# An antibody Fv against Pseudomonas acyl carrier protein

The target was a Pseudomonas acyl carrier protein, one of a family of small proteins that carry growing acyl chains between enzymes. The site was mostly helical, with many acidic side chains surrounding small hydrophobic patches.

Target sequence: MIMETLEQRVKRVVASELAVDLAQIGNQDSFVGNLGADSLARVELVTALETEFELTIPDDQADSLQTVQQVIDYLRQASEQAVPA

Starting Fv: VH: EVQLVQSGAEVKKPGASVKVSCKASGYKFTKQAIHWVRQAPGQGLEWIGGISARFSATKYRQKFQGRVTMTADTSTSTVYMELSSLRSEDTAVYYCARFLLEKRGGKNISSLDVWGQGTLVTVSS VL: DVQVTQSPSSLSASVGDRVTITCRSSQSLLNSEGNNKLSWYLHKPGKAPQLLIYEASIRASGVPDRFSGSGSGTDFTLTISSLQPEDFATYYCMQYYKGPMTFGQGTKVEIK

Predicted complex (target, then binder):
């Protein structure tokens, strides 16, 4: 995992949880409209992201994460704060 | 320890509804979805649908759409599955099962790891 | 829907036998992370199904070493290296990669 970027990590989890081709995921893709997620799949994706990044996403923020880019942006802030000194 | 404990057996007439409960303990109830699977006599296992208590998000197998409703009560850590317009072919043992998502060896993995004891629903003509 | 088909539908075996059960999927179950989304369950009448193997090859907690899973893509195998008296049961594979979760029809392992 030495060369995996935040974007790559997010897309790997999205591809895995939504059973879509990793190469076909665009940053502006919506989970529901472009990637075919239903409401349960969206919640399970949030759980998978929390597990991958070892953090908790508050419910109000999780509900607003509708696109791949929105997830990346949210996690960039959280992951940068968690980076070891 | 993680446990799922289901309500007791039910006997129903055709056309009625049944509501089966599944009480979870030993983990954070809102973190993991619960799925429902049934087995009719002499048949294999059949997935019905799933629910996450987080936002009460649901998905149902198409053949049950319109007849099944799943709900969650976070105050009691309990999921309910209600099946309406019962027919004789709905006679089955109904199971709830936890859908665990975890990170192992750097990868997200998943399983239906813990199952309830089952609830026999009998629909008699 | 993704279909999974088990072989054989039943078998007779003695304690100590090596048992193999196959599961074939109508579509690949290998995801983009290299995980096969297939699990194996043991089921006895009057009991809940018990998870044995998930992700095709990972043994669930508390499951004895005699149970192993292998395969990738569309072809999967559950192996019981030395059958024990408590292993007489019906075994199911299940795919959980795409669409509705679907189970194989089951393989009944009976005492010879």
């Amino acid at each position: 995992m030495i060369m995996e970027t935040l974007e790559q990590r997010v897309k790997r989890v999205v591809a895995s949880e939504l059973a879509v081709d990793l190469a076909q995921i665009g940053n502006q893709d919506s989970f529901v409209g472009n990637l075919g997620a239903d409401s349960l799949a969206r919640v399970e994706l949030v759980t998978a992201l929390e597990t991958e990044f070892e953090l908790t996403i508050p419910d109000d923020q999780a509900d607003s994460l509708q696109t791949v880019q929105q997830v990346i942006d949210y996690l960039r802030q959280a992951s940068e704060q968690a980076v070891p000194a | 320890e993680v446990q799922l404990v289901q309500s007791g057996a039910e006997v129903k007439k055709p056309g009625a509804s049944v509501k089966v409960s599944c009480k979870a303990s030993g983990y954070k109830f809102t973190k993991q979805a619960i799925h429902w699977v049934r087995q009719a006599p002499g048949q294999g296992l059949e997935w019905i649908g799933g629910i996450s208590a987080r936002f009460s998000a649901t998905k149902y197998r198409q053949k049950f759409q319109g007849r099944v409703t799943m709900t969650a009560d976070t105050s009691t850590s309990t999921v309910y599955m209600e099946l309406s317009s019962l027919r004789s072919e709905d006679t089955a043992v109904y199971y709830c099962a936890r859908f665990l998502l975890e990170k192992r060896g750097g990868k997200n993995i998943s399983s239906l790891d813990v199952w309830g004891q089952g609830t026999l629903v009998t629909v008699s003509s | 829907d993704v279909q999974v088909t088990q072989s054989p539908s039943s078998l007779s075996a003695s304690v100590g036998d090596r048992v193999t059960i196959t599961c074939r999927s109508s579509q690949s179950l290998l995801n983009s992370e290299g995980n096969n989304k297939l699990s194996w369950y043991l089921h006895k009448p009057g009991k809940a199904p018990q998870l044995l193997i998930y992700e095709a090859s990972i043994r669930a907690s508390g499951v004895p070493d005699r149970f192993s899973g292998s395969g990738s893509g569309t072809d999967f195998t559950l192996t019981i290296s030395s059958l024990q008296p408590e292993d007489f049961a019906t075994y199911y594979c299940m795919q959980y990669y795409k669409g509705p979760m679907t189970f194989g029809q089951g393989t009944k392992v009976e005492i010879k």

All structures and outcomes here came from computation, and no affinity was measured. Binder residues are marked heavy or light, and unmarked residues belong to the target. Numbering is sequential along each chain. Each round altered the baseline, meaning the best design up to that point.

## Heavy-chain loops at the acidic face

In round 1, the predicted affinity conferred by heavy arginine 54 to tyrosine and heavy lysine 103 to tyrosine fell far below the baseline's. Heavy Arg54 had formed salt bridges with Glu50 and Asp59, hydrogen-bonded to the Ile57 backbone and rested on Val43, while heavy Lys103 had paired with Glu52. The variant could not be placed reliably, perhaps because neutral rings could not replace these charge pairs.

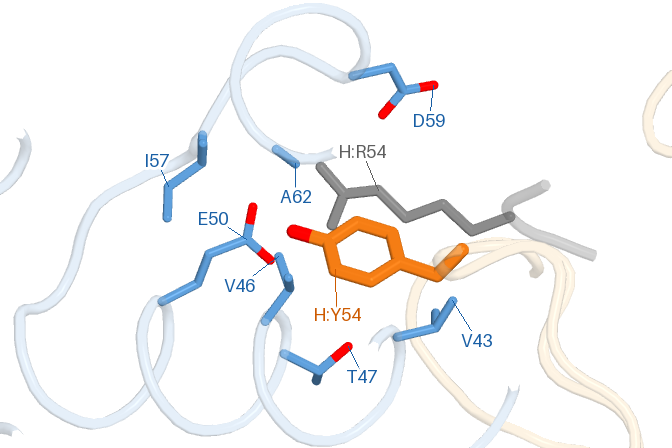
Heavy arginine 54 to tyrosine, overlaid on the earlier pose near Glu50 and Asp59, with the old side chain gray, the new one orange and target residues blue. The close-ups each come from a single predicted structure, whose polar contacts are dashed; the discussion ignores those that don't recur across predictions.

In the round 2 variant, with heavy arginine 54 to tryptophan and heavy glycine 106 to tryptophan, the modelled interaction was greatly weakened. The arginine's charge was again removed, and a bulky ring replaced a glycine that had only grazed Arg12 and Glu52. No dependable pose emerged, so lost charge and possible crowding could not be told apart.

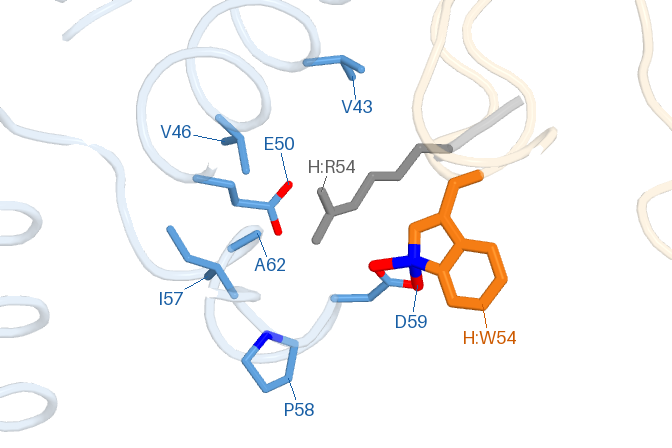
Heavy arginine 54 to tryptophan, with Val43, Glu50, Ile57 and Asp59.

Once heavy histidine 35 to asparagine, heavy serine 52 to isoleucine, heavy phenylalanine 99 to tyrosine and heavy leucine 101 to tyrosine were introduced in round 3, predicted affinity was about unchanged. Heavy Ile52 extended the serine's Val43 contact to Leu40 and Glu44. Heavy Tyr101 traded the leucine's packing on Glu44 and Thr47 for Ala48, Thr51 and a hydrogen bond to Glu17. However, heavy Asn35 lacked the histidine's hydrogen bond to Glu44, and heavy Tyr99 only brushed that residue. Gains and losses apparently cancelled, and the starting design remained the baseline.

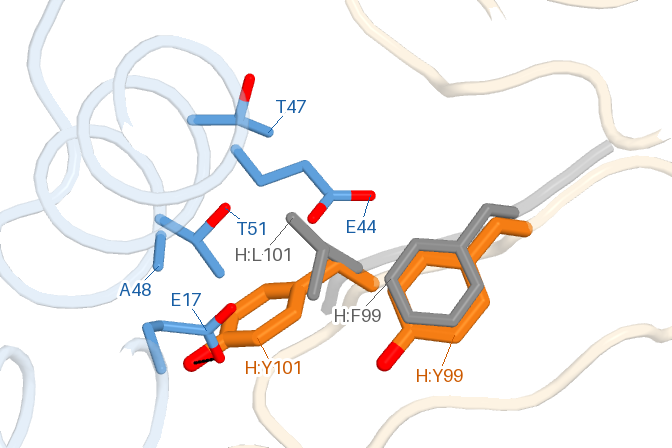
Heavy leucine 101 to tyrosine and heavy phenylalanine 99 to tyrosine, with Glu17, Glu44 and Thr51.

## In and around CDR-H2

Round 4 changed heavy phenylalanine 55 to lysine and light lysine 37 to tryptophan. What followed was a large predicted impairment of binding. Heavy Phe55 had lain against Asp59 and Asp63, whereas light Lys37 had no consistent partner. A lysine beside aspartates might have seemed favorable, but the complex could not be modelled with confidence, leaving the cause open.

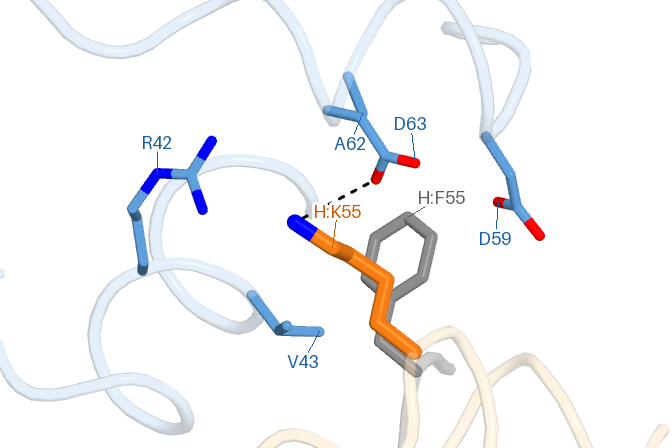
Heavy phenylalanine 55 to lysine, with Arg42, Asp59 and Asp63.

Round 5 examined heavy isoleucine 51 to tyrosine, heavy arginine 54 to valine, heavy phenylalanine 55 to isoleucine and light asparagine 31 to aspartate. Computed binding was greatly diminished. Heavy Ile51 had only skimmed Leu40, but heavy Arg54 and heavy Phe55 had both engaged Asp59, and light Asn31 had hydrogen-bonded to Ser16. The new pose was uncertain, and valine's lack of reach and charge was one plausible cause.

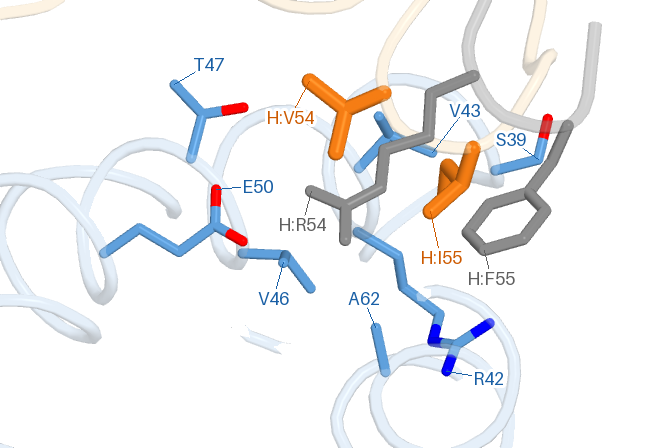
Heavy arginine 54 to valine and heavy phenylalanine 55 to isoleucine, overlaid on the earlier pose near Val43, Glu50 and Ala62.

In round 6, the affinity expected from heavy lysine 31 to asparagine and heavy isoleucine 51 to leucine trailed the baseline's by a wide margin. Heavy Lys31 had made a salt bridge with Glu50 and a backbone hydrogen bond to Thr47. Asparagine could not supply the charge, and leucine may have disturbed the base of CDR-H2, although no trustworthy structure was obtained to check this.

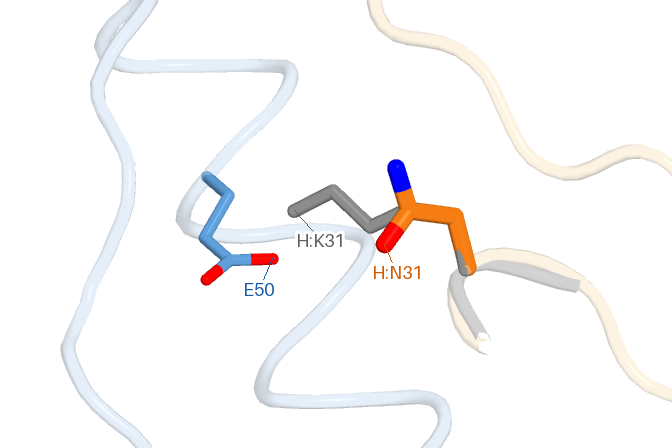
Heavy lysine 31 to asparagine, overlaid on the earlier pose beside Glu50.

In the round 7 variant, carrying heavy glycine 50 to leucine and heavy isoleucine 51 to aspartate, the predicted interaction was much weaker. Both original residues had made only glancing contact with Leu40, and the variant had no well-defined placement. Added bulk and a charge in place of a hydrophobic residue may have upset the loop's own packing.

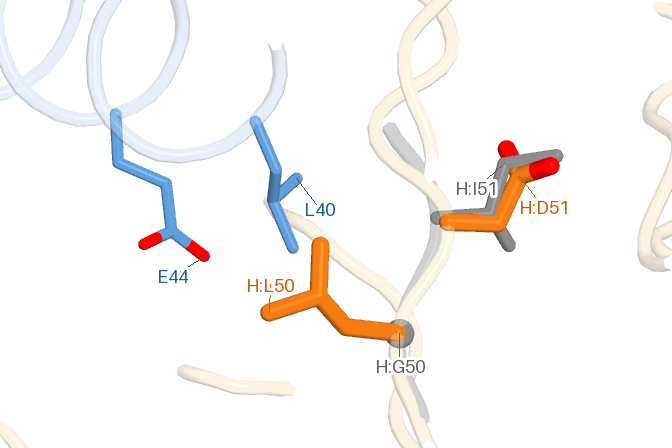
Heavy glycine 50 to leucine and heavy isoleucine 51 to aspartate, overlaid on the earlier pose near Leu40 and Glu44.

## CDR-H3 and its neighbors

Once round 8 had introduced heavy leucine 101 to arginine and heavy glutamate 102 to leucine, predicted affinity was far higher. Heavy Leu101 had simply rested on Glu44 and Thr47. Heavy Arg101 formed salt bridges with Glu17 and Glu44 while lying along Thr47, Ala48 and Thr51, a good chemical match for a long side chain with a positive tip. Heavy Asn108 also gained a hydrogen bond to Glu52, and light Ser32 met Ala15. Heavy position 102 hardly touched Thr51 before or after, though removing its negative charge may have helped near an acidic surface. Both substitutions entered the baseline.

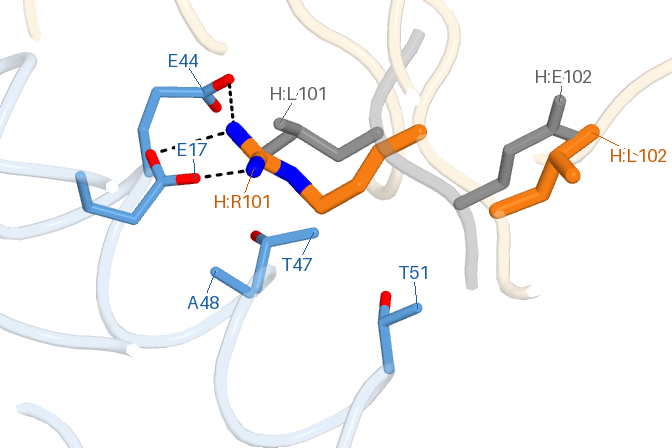
Heavy leucine 101 to arginine and heavy glutamate 102 to leucine, with Glu17, Glu44, Thr47 and Thr51.

Round 9 changed heavy asparagine 108 to threonine and light tyrosine 97 to leucine. The predicted result was impaired binding. The shorter heavy Thr108 lost the hydrogen bond to Glu52, and heavy Arg101 slipped off Thr47. Light Leu97 kept the Ala19 contact, so the heavy-chain substitution seemed the likelier cause.

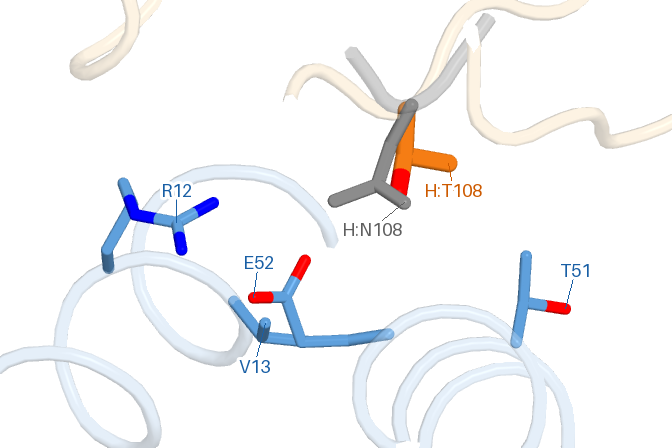
Heavy asparagine 108 to threonine, with Arg12, Thr51 and Glu52.

Round 10 tested heavy arginine 101 to isoleucine and light tyrosine 97 to phenylalanine. Modelled binding was diminished. Heavy Ile101 retained the packing on Thr47, Ala48 and Thr51 without the salt bridges, while light Phe97 still met Ala19. Hydrogen bonds elsewhere were both gained and lost. The result suggested that packing alone could not stand in for the arginine's charge.

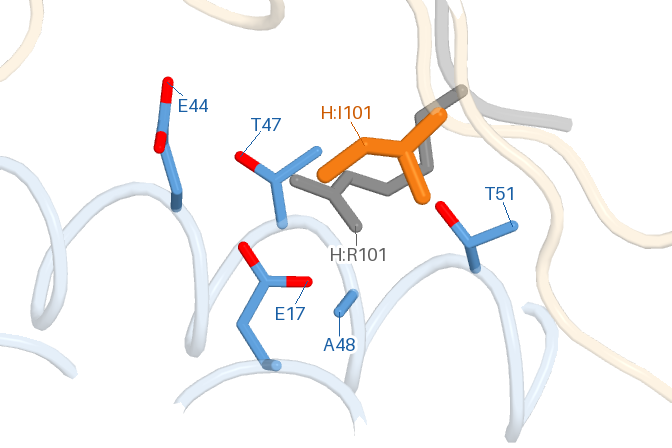
Heavy arginine 101 to isoleucine, with Glu17, Glu44 and Ala48.

In round 11, the computed affinity conferred by heavy glycine 50 to threonine, heavy phenylalanine 55 to tyrosine, heavy lysine 59 to leucine and heavy asparagine 108 to glycine lagged far behind the baseline's. Heavy Thr50 settled against Leu40, and heavy Tyr55 hydrogen-bonded to Asp59 but left Ala62. Heavy Leu59 gave up the Asp38 salt bridge, heavy Gly108 lost the bond to Glu52, and neighboring CDR-H2 contacts with Ser39 disappeared. These losses apparently outweighed the additions.

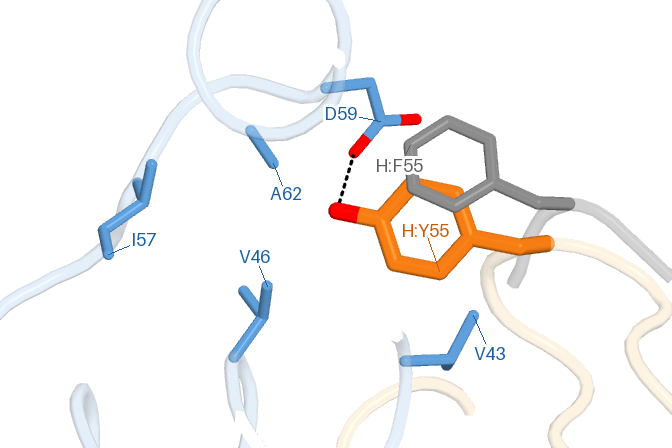
Heavy phenylalanine 55 to tyrosine, with Val43, Asp59 and Ala62.

## The light-chain edge and the heavy loops

In the round 12 variant, combining heavy serine 52 to phenylalanine, heavy leucine 102 to lysine, heavy lysine 103 to proline and light serine 32 to arginine, the predicted interaction was severely weakened. Heavy Lys103 had paired with Glu52 and Glu54, heavy Ser52 had sat against Val43, and light Ser32 had hydrogen-bonded to the backbone of Arg12 and Ser16. No reliable arrangement was found. Proline may have distorted CDR-H3, and the larger replacements for serine may not have fitted.

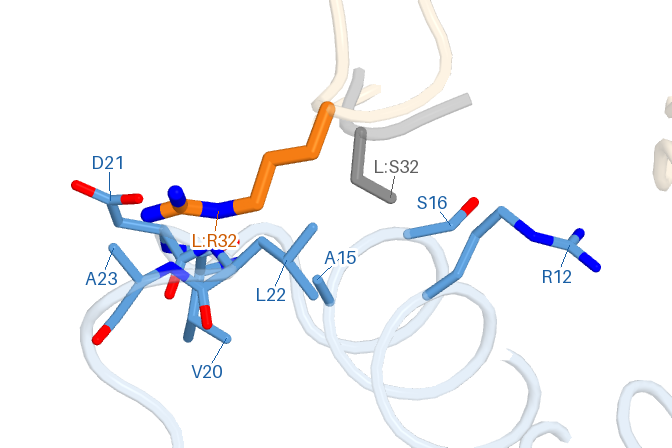
Light serine 32 to arginine, overlaid on the earlier pose near Arg12, Ala15 and Ser16.

With heavy arginine 101 to leucine and light serine 32 to alanine in the sequence for round 13, expected affinity was far lower. Heavy Leu101 touched Ala48 and Thr51 but could not pair with Glu17 or Glu44. Light Ala32 lay against Ala15 and Ser16 without the serine's hydrogen bonds. Both substitutions removed polar interactions, so neither could be singled out.

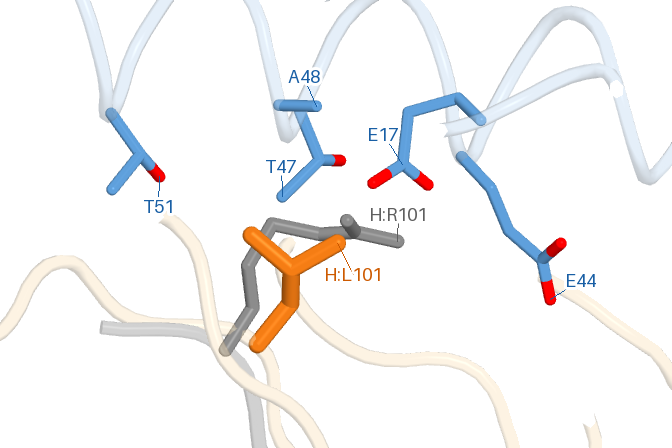
Heavy arginine 101 to leucine, with Glu17, Glu44, Ala48 and Thr51.

Round 14 changed heavy isoleucine 109 to tyrosine, light lysine 37 to arginine, light glycine 99 to threonine and light methionine 101 to phenylalanine. What followed was a predicted enhancement of binding. None of the original residues had a steady target contact. Afterwards, light Arg37 merely grazed Ser16 and light Thr99 brushed Asp38, while the new rings had no consistent partner. Some interactions were even lost, including heavy Lys103's salt bridge with Glu52, so the contacts did not explain the gain. All four substitutions were carried into the baseline.

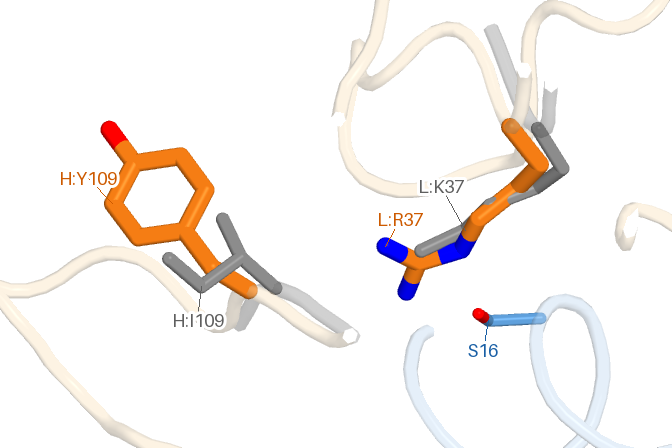
Light lysine 37 to arginine and heavy isoleucine 109 to tyrosine, with Ser16.

Round 15 examined heavy arginine 101 to leucine and light serine 32 to alanine on this new baseline. Predicted binding was diminished. The heavy Arg101 salt bridges and light Ser32 hydrogen bonds vanished as before. This time light Arg37 paired with Glu17, which may have softened the loss.

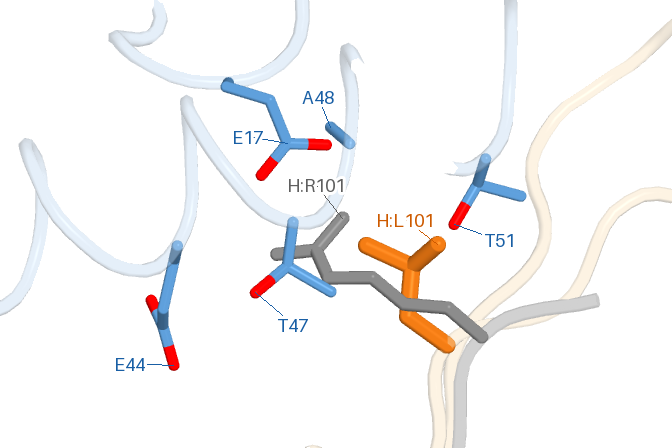
Heavy arginine 101 to leucine, with Glu17, Glu44 and Thr47.

In round 16, the modelled affinity conferred by heavy lysine 59 to isoleucine and light serine 32 to isoleucine fell far short of the baseline's. Heavy Ile59 stayed against Asp38 and Leu40 but lacked the salt bridge. Light Ile32 spread over Arg12, Ala15, Ser16 and Leu22 but made no hydrogen bonds to the target backbone. Broader nonpolar contact seemed a poor exchange for specific polar pairing.

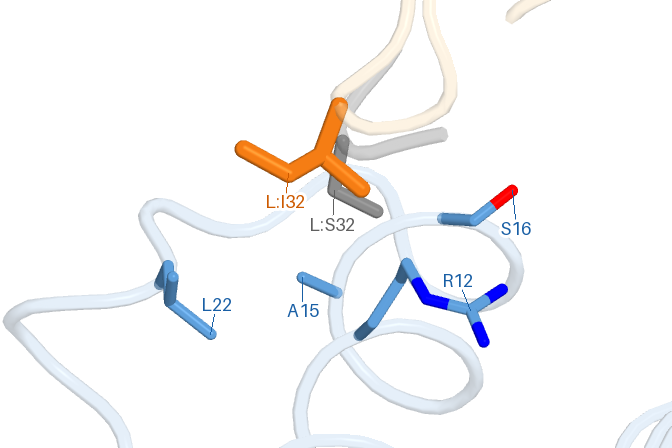
Light serine 32 to isoleucine, with Arg12, Ala15, Ser16 and Leu22.

## The target surface around Val43 and Glu50

In the round 17 variant, with heavy serine 52 to aspartate, heavy phenylalanine 55 to isoleucine, heavy phenylalanine 99 to methionine and light tyrosine 97 to leucine, the computed interaction was greatly weakened. Heavy Phe55 had covered Val43, Asp59 and Ala62, light Tyr97 had met Ala19, and heavy Ser52 and heavy Phe99 had lightly touched Glu44. The variant's placement was unresolved. Losing the rings or adding a carboxylate near Glu44 could have contributed.

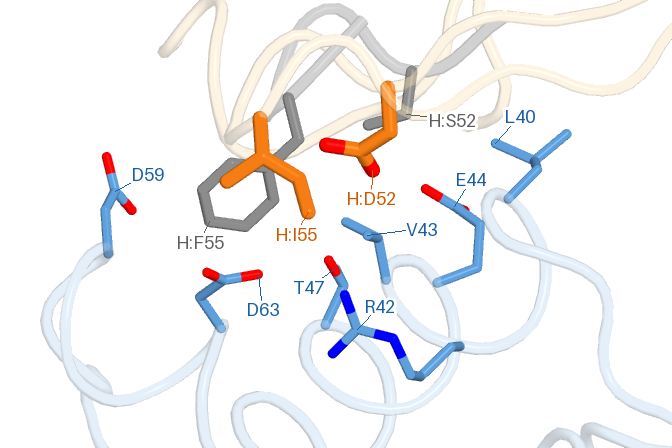
Heavy phenylalanine 55 to isoleucine and heavy serine 52 to aspartate, with Val43, Glu44 and Asp59.

Once round 18 had introduced heavy lysine 31 to isoleucine, heavy serine 52 to valine, heavy arginine 54 to valine and heavy lysine 103 to asparagine, predicted affinity was much lower. The replaced basic residues had supplied salt bridges to Glu50, Asp59 and Glu54. No convincing complex was obtained, consistent with a dependence on complementary charge.

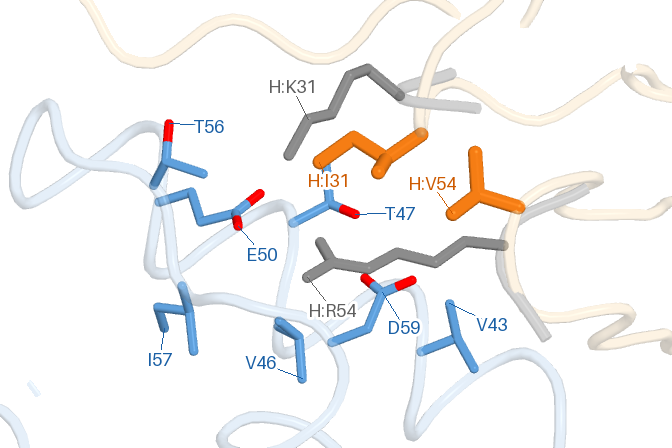
Heavy arginine 54 to valine and heavy lysine 31 to isoleucine, overlaid on the earlier pose near Thr47, Glu50 and Asp59.

## The whole interface

The best design came from round 14 and was predicted to bind far better than the starting Fv. It carried heavy Arg101, heavy Leu102, heavy Tyr109, light Arg37, light Thr99 and light Phe101.

Final Fv: VH: EVQLVQSGAEVKKPGASVKVSCKASGYKFTKQAIHWVRQAPGQGLEWIGGISARFSATKYRQKFQGRVTMTADTSTSTVYMELSSLRSEDTAVYYCARFLRLKRGGKNYSSLDVWGQGTLVTVSS VL: DVQVTQSPSSLSASVGDRVTITCRSSQSLLNSEGNNRLSWYLHKPGKAPQLLIYEASIRASGVPDRFSGSGSGTDFTLTISSLQPEDFATYYCMQYYKTPFTFGQGTKVEIK

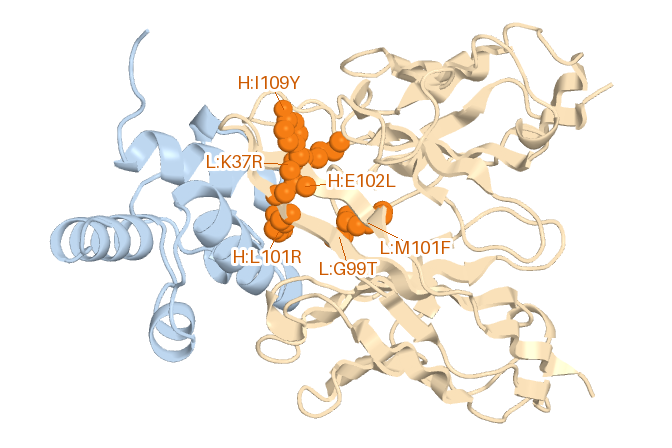
The whole final complex, with the target pale blue, the binder pale orange and side chains that differ from the start as orange spheres.

Every round combined substitutions, so preferences at single positions remained inferences. The predictions chiefly favored long, positive side chains facing the target's carboxylates: heavy Arg101 at Glu17 and Glu44, and heavy Arg54 at Glu50 and Asp59. Heavy Lys31, heavy Lys59 and heavy Lys103 extended this pattern to Glu50, Asp38 and Glu54, respectively.

Around those charges, the predictions favored small hydrogen-bonding residues, with light Ser32 against the target backbone and heavy Asn108 at Glu52. Aromatic packing came from heavy Phe55 on Val43 and Ala62, and light Tyr97 on Ala19. They disfavored designs that traded these salt bridges or hydrogen bonds for hydrophobic contact, or that altered heavy Gly50 and heavy Ile51 at the base of CDR-H2.